Point mutations in a minibinder against ribosome hibernation promoting factor

The target was ribosome hibernation promoting factor: MNTSVRFKNLEPSDALKSYVREKLDRMEKYFNGPAEASVVLSIEKFRHSAEINIMGDRLTINGKEETEEMYSAIDMVLDKLEVQIKKNKQKSRAFRSKGKTGSRASDQGGDEVSGQPRVRVQHIEYKPMDVDEAVMQMDLINNSFLVFTNARTETVNVLYRQKDGNYGLIQPRA

The starting design was a 74-residue minibinder: SGGEEEERQRRIEQLEHLLSQLESLENQLEFQIQFYRRYPTPENEEIANELEENLELVRQFIEEVEEKLREARQ

The two are predicted to dock like this:
């Protein structure tokens, strides 16, 4: 897998680079063609952050995790991405196979809004919202822009006020 | 007094979270631009150009949040 690794606010480390590349190479088996990955490893105070983006085979996935140790952050984000990959392959198989077996497995997802407890301190809680909710929030707080996690796409979006008074929406491509 | 300091610290934490989200979006947009430009077709170049416009806006919002953080930390 073609992988770029960037380091922010920490010294580059061949050990970390090799570790994340080795793990990502094991994930290449989930893609039916070429895939590219971008890894950003950063430290701020005591928070070690690992963010990974992967694109390939009509699949775009992203994950970010923060812990007190970089190797732990990398492991957690890779586990998160593996879940996303399996979720996307289940949807694809269910579509082709009429979805009978996949439908029962997805019954768990009906209530799975808060299925990701954070082990680290939950000192700030930011729940996803849809675009209509974001518009209402923008009108209430009279800001020029609003950053939120889109409940439908599970990506970070920015709603902003354009020069003509209409709203614009920034989101990564699916 | 104690309530004012808690409110200020909460505002700083909110701005830090906001900055983290914007930086994640920035990283995603940068990666997608590189991906589409690696395989240049007319459609991919148009997609990359649209993503670059969005990236420029995100970078402006990052600067605004960074300024608010500096003010809040004074």
């Amino acid at each position: 897998m073609n992988t770029s690794v960037r380091f922010k606010n920490l010294e580059p480390s061949d050990a970390l680079k090799s570790y994340v590349r080795e793990k990502l190479d094991r994930m290449e088996k989930y893609f039916n063609g070429p895939a590219e990955a971008s890894v950003v490893l950063s430290i701020e105070k005591f928070r070690h952050s690992a963010e990974i983006n992967i694109m390939g085979d009509r699949l775009t996935i992203n994950g970010k995790e923060e812990t007190e140790e970089m190797y732990s952050a990398i492991d957690m984000v890779l586990d998160k991405l593996e879940v996303q990959i399996k979720k996307n392959k289940q949807k694809s198989r269910a579509f082709r196979s009429k979805g009978k077996t996949g439908s029962r497995a997805s019954d768990q997802g009906g209530d799975e809004v808060s299925g990701q407890p954070r082990v680290r301190v939950q000192h700030i809680e930011y729940k996803p919202m849809d675009v209509d909710e974001a518009v209402m929030q923008m009108d209430l707080i009279n800001n020029s822009f609003l950053v939120f996690t889109n409940a439908r796409t599970e990506t970070v979006n920015v709603l902003y006020r354009q020069k003509d008074g209409n709203y614009g929406l920034i989101q990564p491509r699916a | 007094s104690g309530g004012e300091e808690e409110e200020r610290q909460r505002r700083i934490e909110q701005l830090e979270h906001l900055l983290s989200q914007l930086e994640s979006l920035e990283n995603q947009l940068e990666f997608q631009i590189q991906f589409y430009r690696r395989y240049p077709t007319p459609e991919n170049e148009e997609i990359a150009n649209e993503l670059e416009e969005n990236l420029e806006l995100v970078r402006q919002f990052i600067e605004e949040v960074e300024e608010k953080l500096r003010e809040a930390r004074q």

The site consisted mostly of target strands, met by two binder helices. Helix 1 ran from target Tyr126 and Val147, past Pro172 and Arg173, to a patch around Glu36 and Met55. Helix 2 returned along target Ile170, Tyr160 and Phe145. All structures and effects on binding here were computed, and none was tested experimentally. Each trial mutated the best binder so far, called the baseline.

Trial 1, I47Y in helix 2, was computed to be strongly unfavorable. Binder Ile47 rested against target Arg173, and tyrosine did too. On helix 1, however, Gln28 and Gln32 lost contact with target Pro172, and Leu25 with target Val156. The larger ring may have wedged the neighboring helix away from the surface.

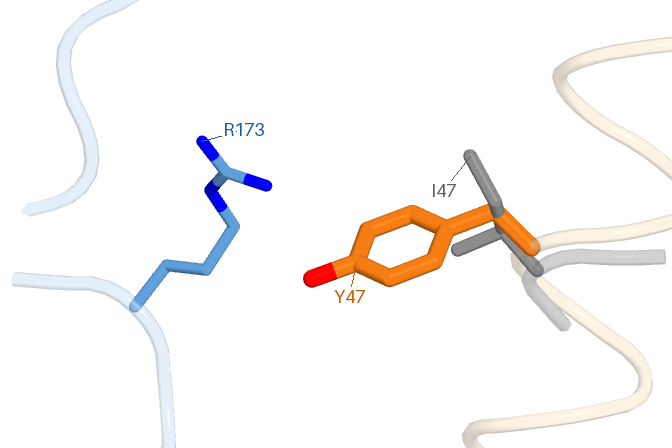
I47Y beside target Arg173, with the old side chain gray, the new one orange and the target blue. In every panel, a dashed line is a polar contact in that particular model; the description keeps to bonds found in a majority of the models.

Trial 2, N44R in helix 2, was expected to enhance affinity. Neither asparagine nor arginine made a lasting contact with the target, so the contacts did not explain the gain. Arginine generally suits a helix better than asparagine and adds a positive charge to this acidic binder, either of which might have helped. N44R was carried into the baseline.

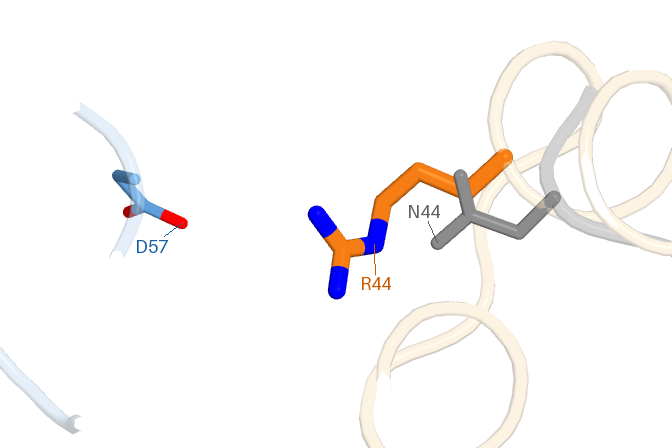
N44R shown with target Asp57.

In trial 3, E64L in helix 2 was computed to be unfavorable. Binder Glu64 had only grazed target Phe145. Leucine instead settled against target Pro117, while binder Gln14 picked up target Val121. These added contacts apparently did not repay the loss of a charged, readily solvated side chain at the edge of the interface.

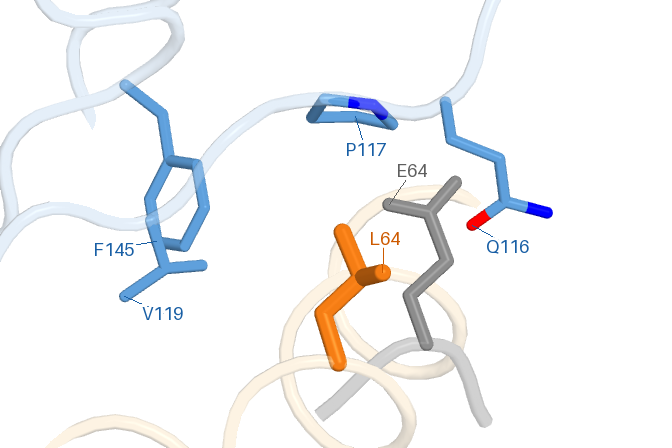
E64L with target Gln116, Pro117, Val119 and Phe145.

Trial 4 introduced Q32M in helix 1 and was expected to reduce affinity sharply. Binder Gln32 lay against target Met55, Pro172 and Arg173 and hydrogen-bonded to the Arg173 backbone. Methionine kept the same neighbors but, lacking the amide, lost the bond. Binder Gln21 and Leu25 also left target Val156, and binder Tyr36 left Arg173, suggesting that the bond helped seat much of the helix.

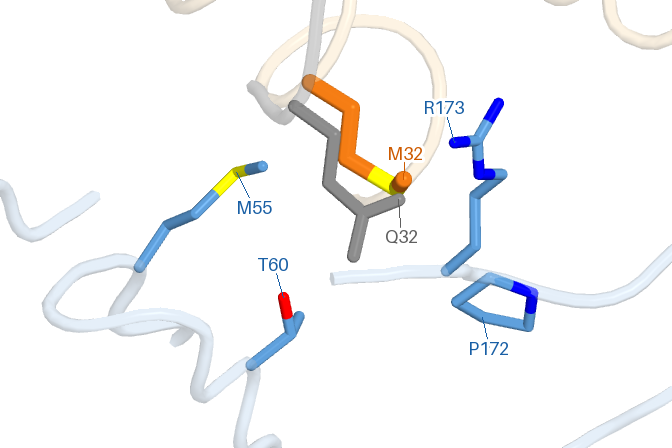
Q32M among target Met55, Thr60, Pro172 and Arg173.

L18Q in helix 1, tested in trial 5, was computed to be favorable. Glutamine preserved the contact that leucine had made with target Val147, and binder Gln21, about a turn along, gained a hydrogen bond to target Thr149. The benefit may therefore have been indirect, with a polar neighbor helping Gln21 find its partner. The baseline became N44R+L18Q.

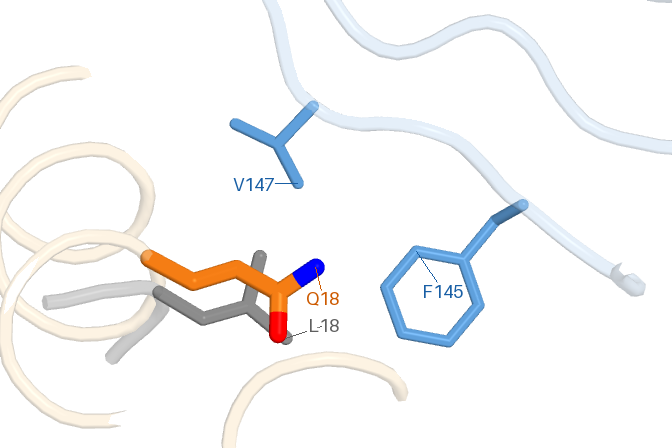
L18Q with target Phe145 and Val147.

Trial 6, Q14N in helix 1, was expected to leave affinity about the same. Both amides merely brushed target Tyr126, so shortening the side chain probably had little to disturb. Binder Gln18 lost its contact with target Val147 at no evident cost. The baseline kept Gln14.

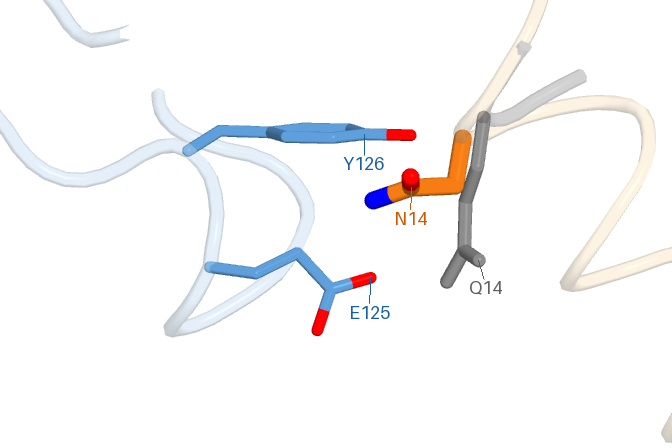
Q14N near target Glu125 and Tyr126.

In trial 7, Q21R in helix 1 was computed to be neutral. Arginine retained glutamine's contact with target Val156 and its hydrogen bond to Thr149, while trading Val147 for Phe148. Both side chains have a nonpolar stem and a hydrogen-bonding tip, which may be why either served on this mixed surface. The mutation was not kept.

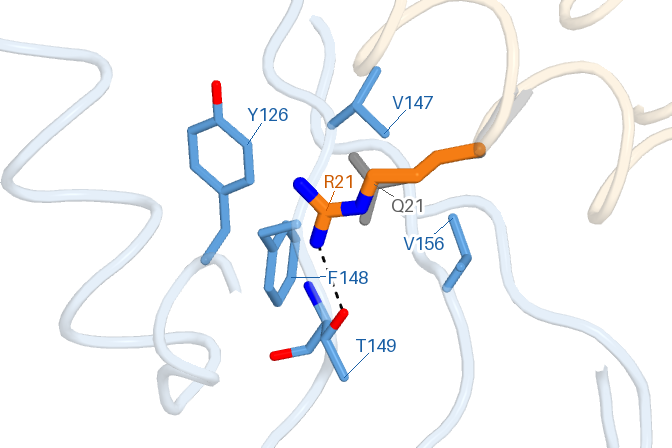
Q21R with target Tyr126, Val147, Phe148, Thr149 and Val156.

Trial 8, V65L in helix 2, brought no appreciable change in expected affinity. Leucine leaned on target Phe145 as valine had, while binder Gln18 slipped off target Val147. A larger hydrophobic group seemed to offer nothing extra against that ring, and Val65 stayed.

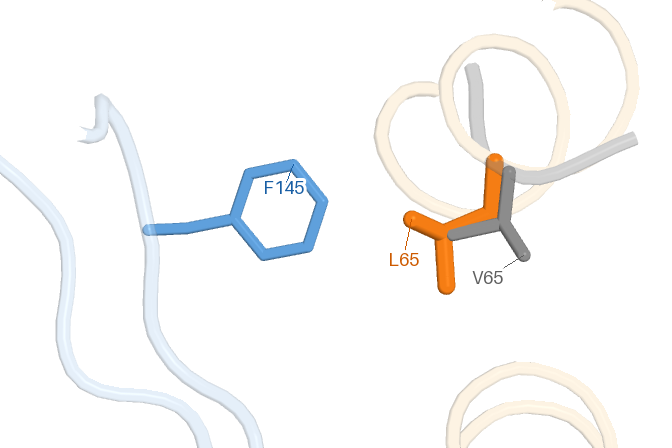
V65L beside target Phe145.

Trial 9 placed V65E at the same position and was also computed to be neutral. Glutamate still touched target Phe145, presumably through its methylene groups. Elsewhere, binder Tyr36 gained a hydrogen bond to target Arg173, binder Glu16 came near the like-charged target Glu44, and binder Gln18 lost target Val147. These shifts may have canceled out, although the two trials together suggested a tolerant position. The baseline was unchanged.

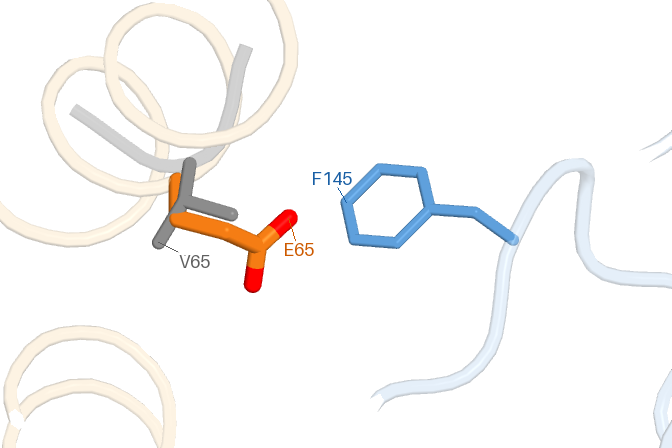
V65E beside target Phe145.

For trial 10, L29N in helix 1 was expected to reduce affinity greatly. Binder Leu29 had only glancing contact with target Ile170, Gln171 and Pro172, and asparagine made no persistent contact. The losses spread along the helix: Gln18, Leu25 and Gln32 parted from target Val147, Val156 and Pro172, respectively. Leucine probably supported the surrounding interface in a way that a polar residue with poor helix propensity could not.

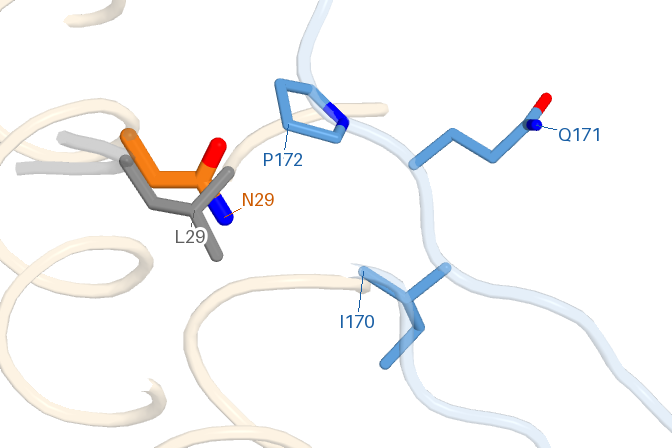
L29N with target Ile170, Gln171 and Pro172.

Trial 11, F61L in helix 2, was computed to make little difference. Binder Phe61 spanned target Phe145, Val158 and Tyr160, whereas leucine reached only Phe145. Binder Gln18 also came into contact with Phe145, perhaps compensating for the smaller side chain. The aromatic ring appeared dispensable, but the baseline retained it.

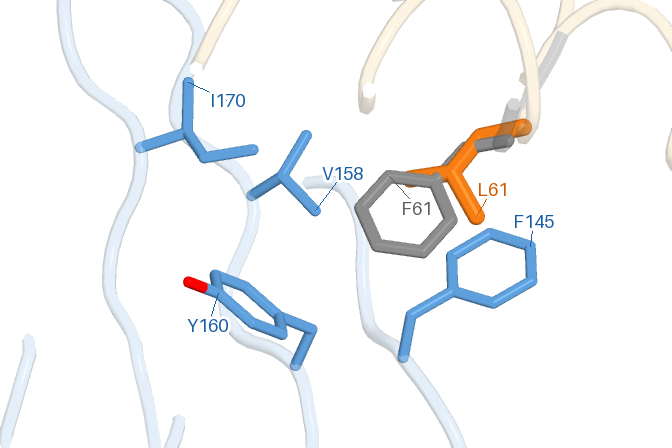
F61L with target Phe145, Val158, Tyr160 and Ile170.

With F35Y in helix 1, trial 12 left expected affinity essentially level. Either ring lay against target Glu36 and Met55, and the added hydroxyl found no hydrogen-bond partner on the target. The shared aromatic face probably did the work, and Phe35 remained.

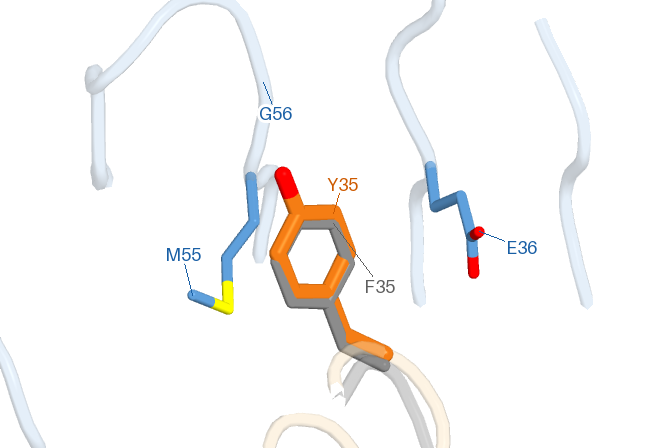
F35Y with target Glu36, Met55 and Gly56.

Trial 13, L29Y in helix 1, was computed to be highly unfavorable. Where leucine had skimmed the surface, tyrosine pressed on target Ile170 and hydrogen-bonded to the Gln171 backbone, and binder Tyr36 gained a bond to target Arg173. Yet binder Gln32 lost its contacts with target Pro172 and Arg173, including the backbone hydrogen bond. The bulky ring seemed to gain its interactions by displacing more valuable ones. Taken with L29N, this pointed to a need for a medium-sized nonpolar residue.

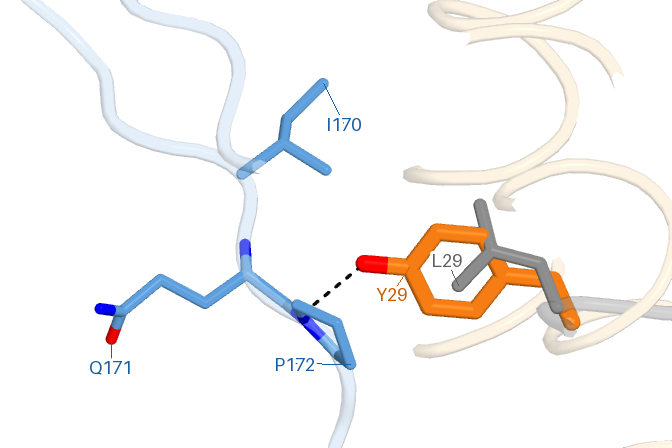
L29Y with target Ile170, Gln171 and Pro172.

In trial 14, H17F in helix 1 was expected to have little effect on affinity. Histidine and phenylalanine both sat against target Tyr126, suggesting that a flat ring sufficed whatever its polarity. His17 stayed in the baseline.

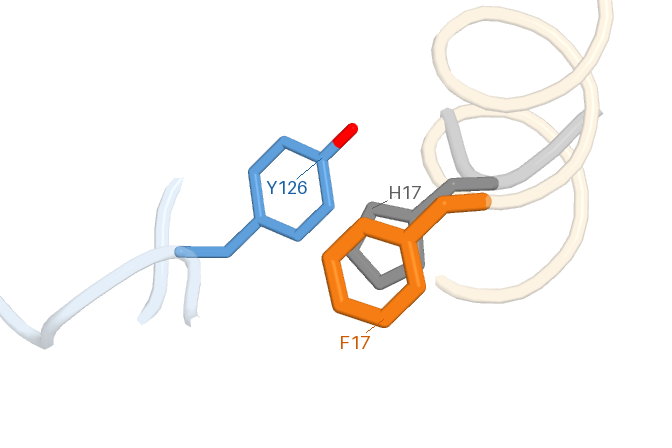
H17F beside target Tyr126.

Trial 15, L22I in helix 1, was computed to be neutral as well. Isoleucine kept leucine's contact with target Val147 and also reached Val158. Its lower helix propensity may have offset the extra nonpolar contact, and it was not adopted.

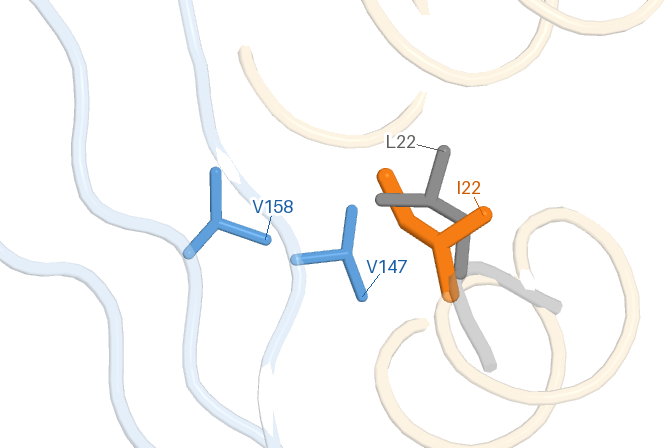
L22I with target Val147 and Val158.

F31Q in helix 1, the mutation in trial 16, was expected to reduce affinity. Binder Phe31 covered target Glu36, Ala37 and Ser38 on one strand and Asn53, Ile54 and Met55 on another. Glutamine hydrogen-bonded to the Glu36 backbone and still touched Ser38, Asn53 and Met55, but lost Ala37 and Ile54. A flexible amide was apparently a poor substitute for a broad ring lying across the sheet.

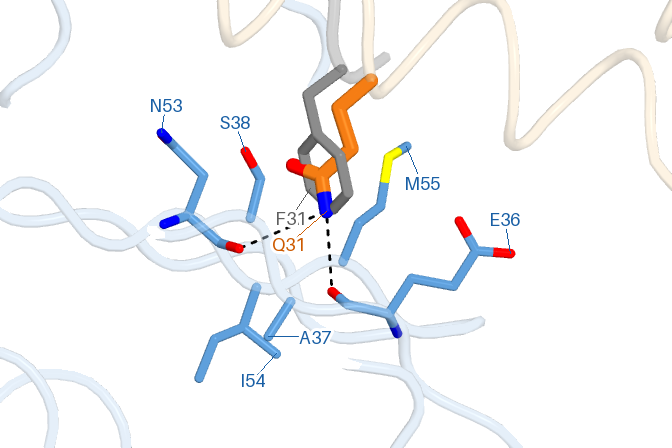
F31Q with target Glu36, Ala37, Ser38, Asn53, Ile54 and Met55.

Trial 17, Q32F in helix 1, was computed to be very unfavorable. Phenylalanine kept glutamine's contacts with target Met55, Pro172 and Arg173 and added Thr60, but could not hydrogen-bond to the Arg173 backbone. Binder Gln18, Phe35 and Tyr36 also lost target Val147, Glu36 and Met55, respectively. As with methionine, nonpolar packing seemed unable to replace the amide's bond.

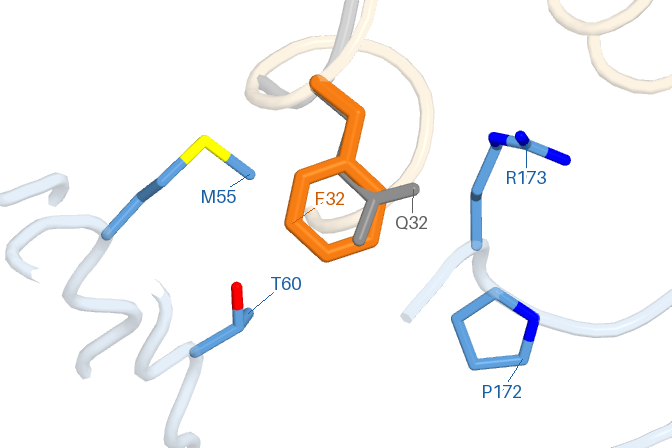
Q32F among target Met55, Thr60, Pro172 and Arg173.

In trial 18, E64D in helix 2 was expected to leave affinity much as it was. Glutamate lightly touched target Ser144 and Phe145, and the shorter aspartate just Phe145. Set beside E64L, this suggested that charge or polarity mattered more here than length. Glu64 was retained.

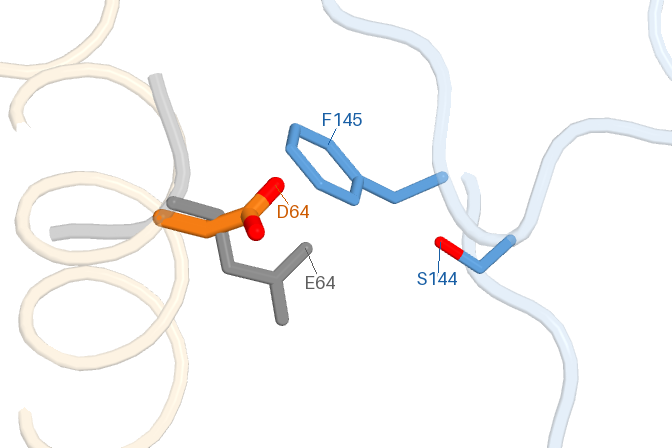
E64D near target Ser144 and Phe145.

The best design overall was N44R+L18Q, computed to be far more favorable than the start, with a confidently predicted interface: SGGEEEERQRRIEQLEHQLSQLESLENQLEFQIQFYRRYPTPEREEIANELEENLELVRQFIEEVEEKLREARQ

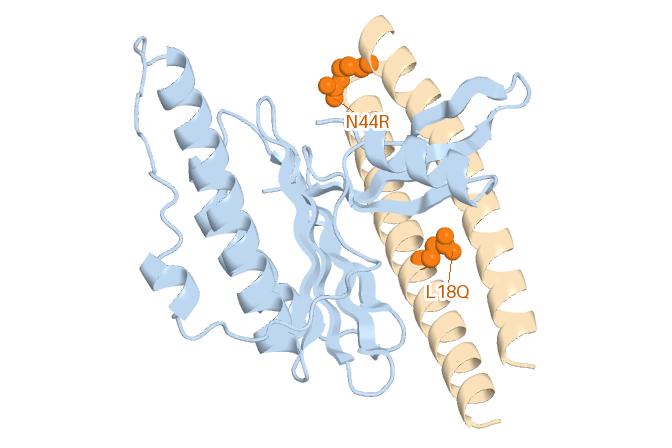
The final complex, with the target pale blue, the binder pale orange and the N44R and L18Q side chains as orange spheres.

For this target, the predictions favored a binder anchored by positions 29 to 32 of helix 1. That meant glutamine at 32 to bond with the target Arg173 backbone, an aromatic ring at 31 across the strands bearing target Glu36 and Met55, and leucine at 29, despite its slight direct contact. They also favored glutamine at 18, accompanied by a hydrogen bond from binder position 21 to target Thr149, and arginine at 44 for reasons the contacts did not reveal.

Other binder positions allowed more freedom in the models: either ring tried at 17 and 35, leucine or isoleucine at 22, phenylalanine or leucine at 61, either acid at 64, and even glutamate at 65. The predictions argued against nonpolar replacements at 32, glutamine at 31, a small polar or bulky aromatic residue at 29, tyrosine at 47 and leucine at 64. Above all, they favored keeping helix 1 seated on target Val156, Pro172 and Arg173, since every large predicted loss disturbed part of that arrangement.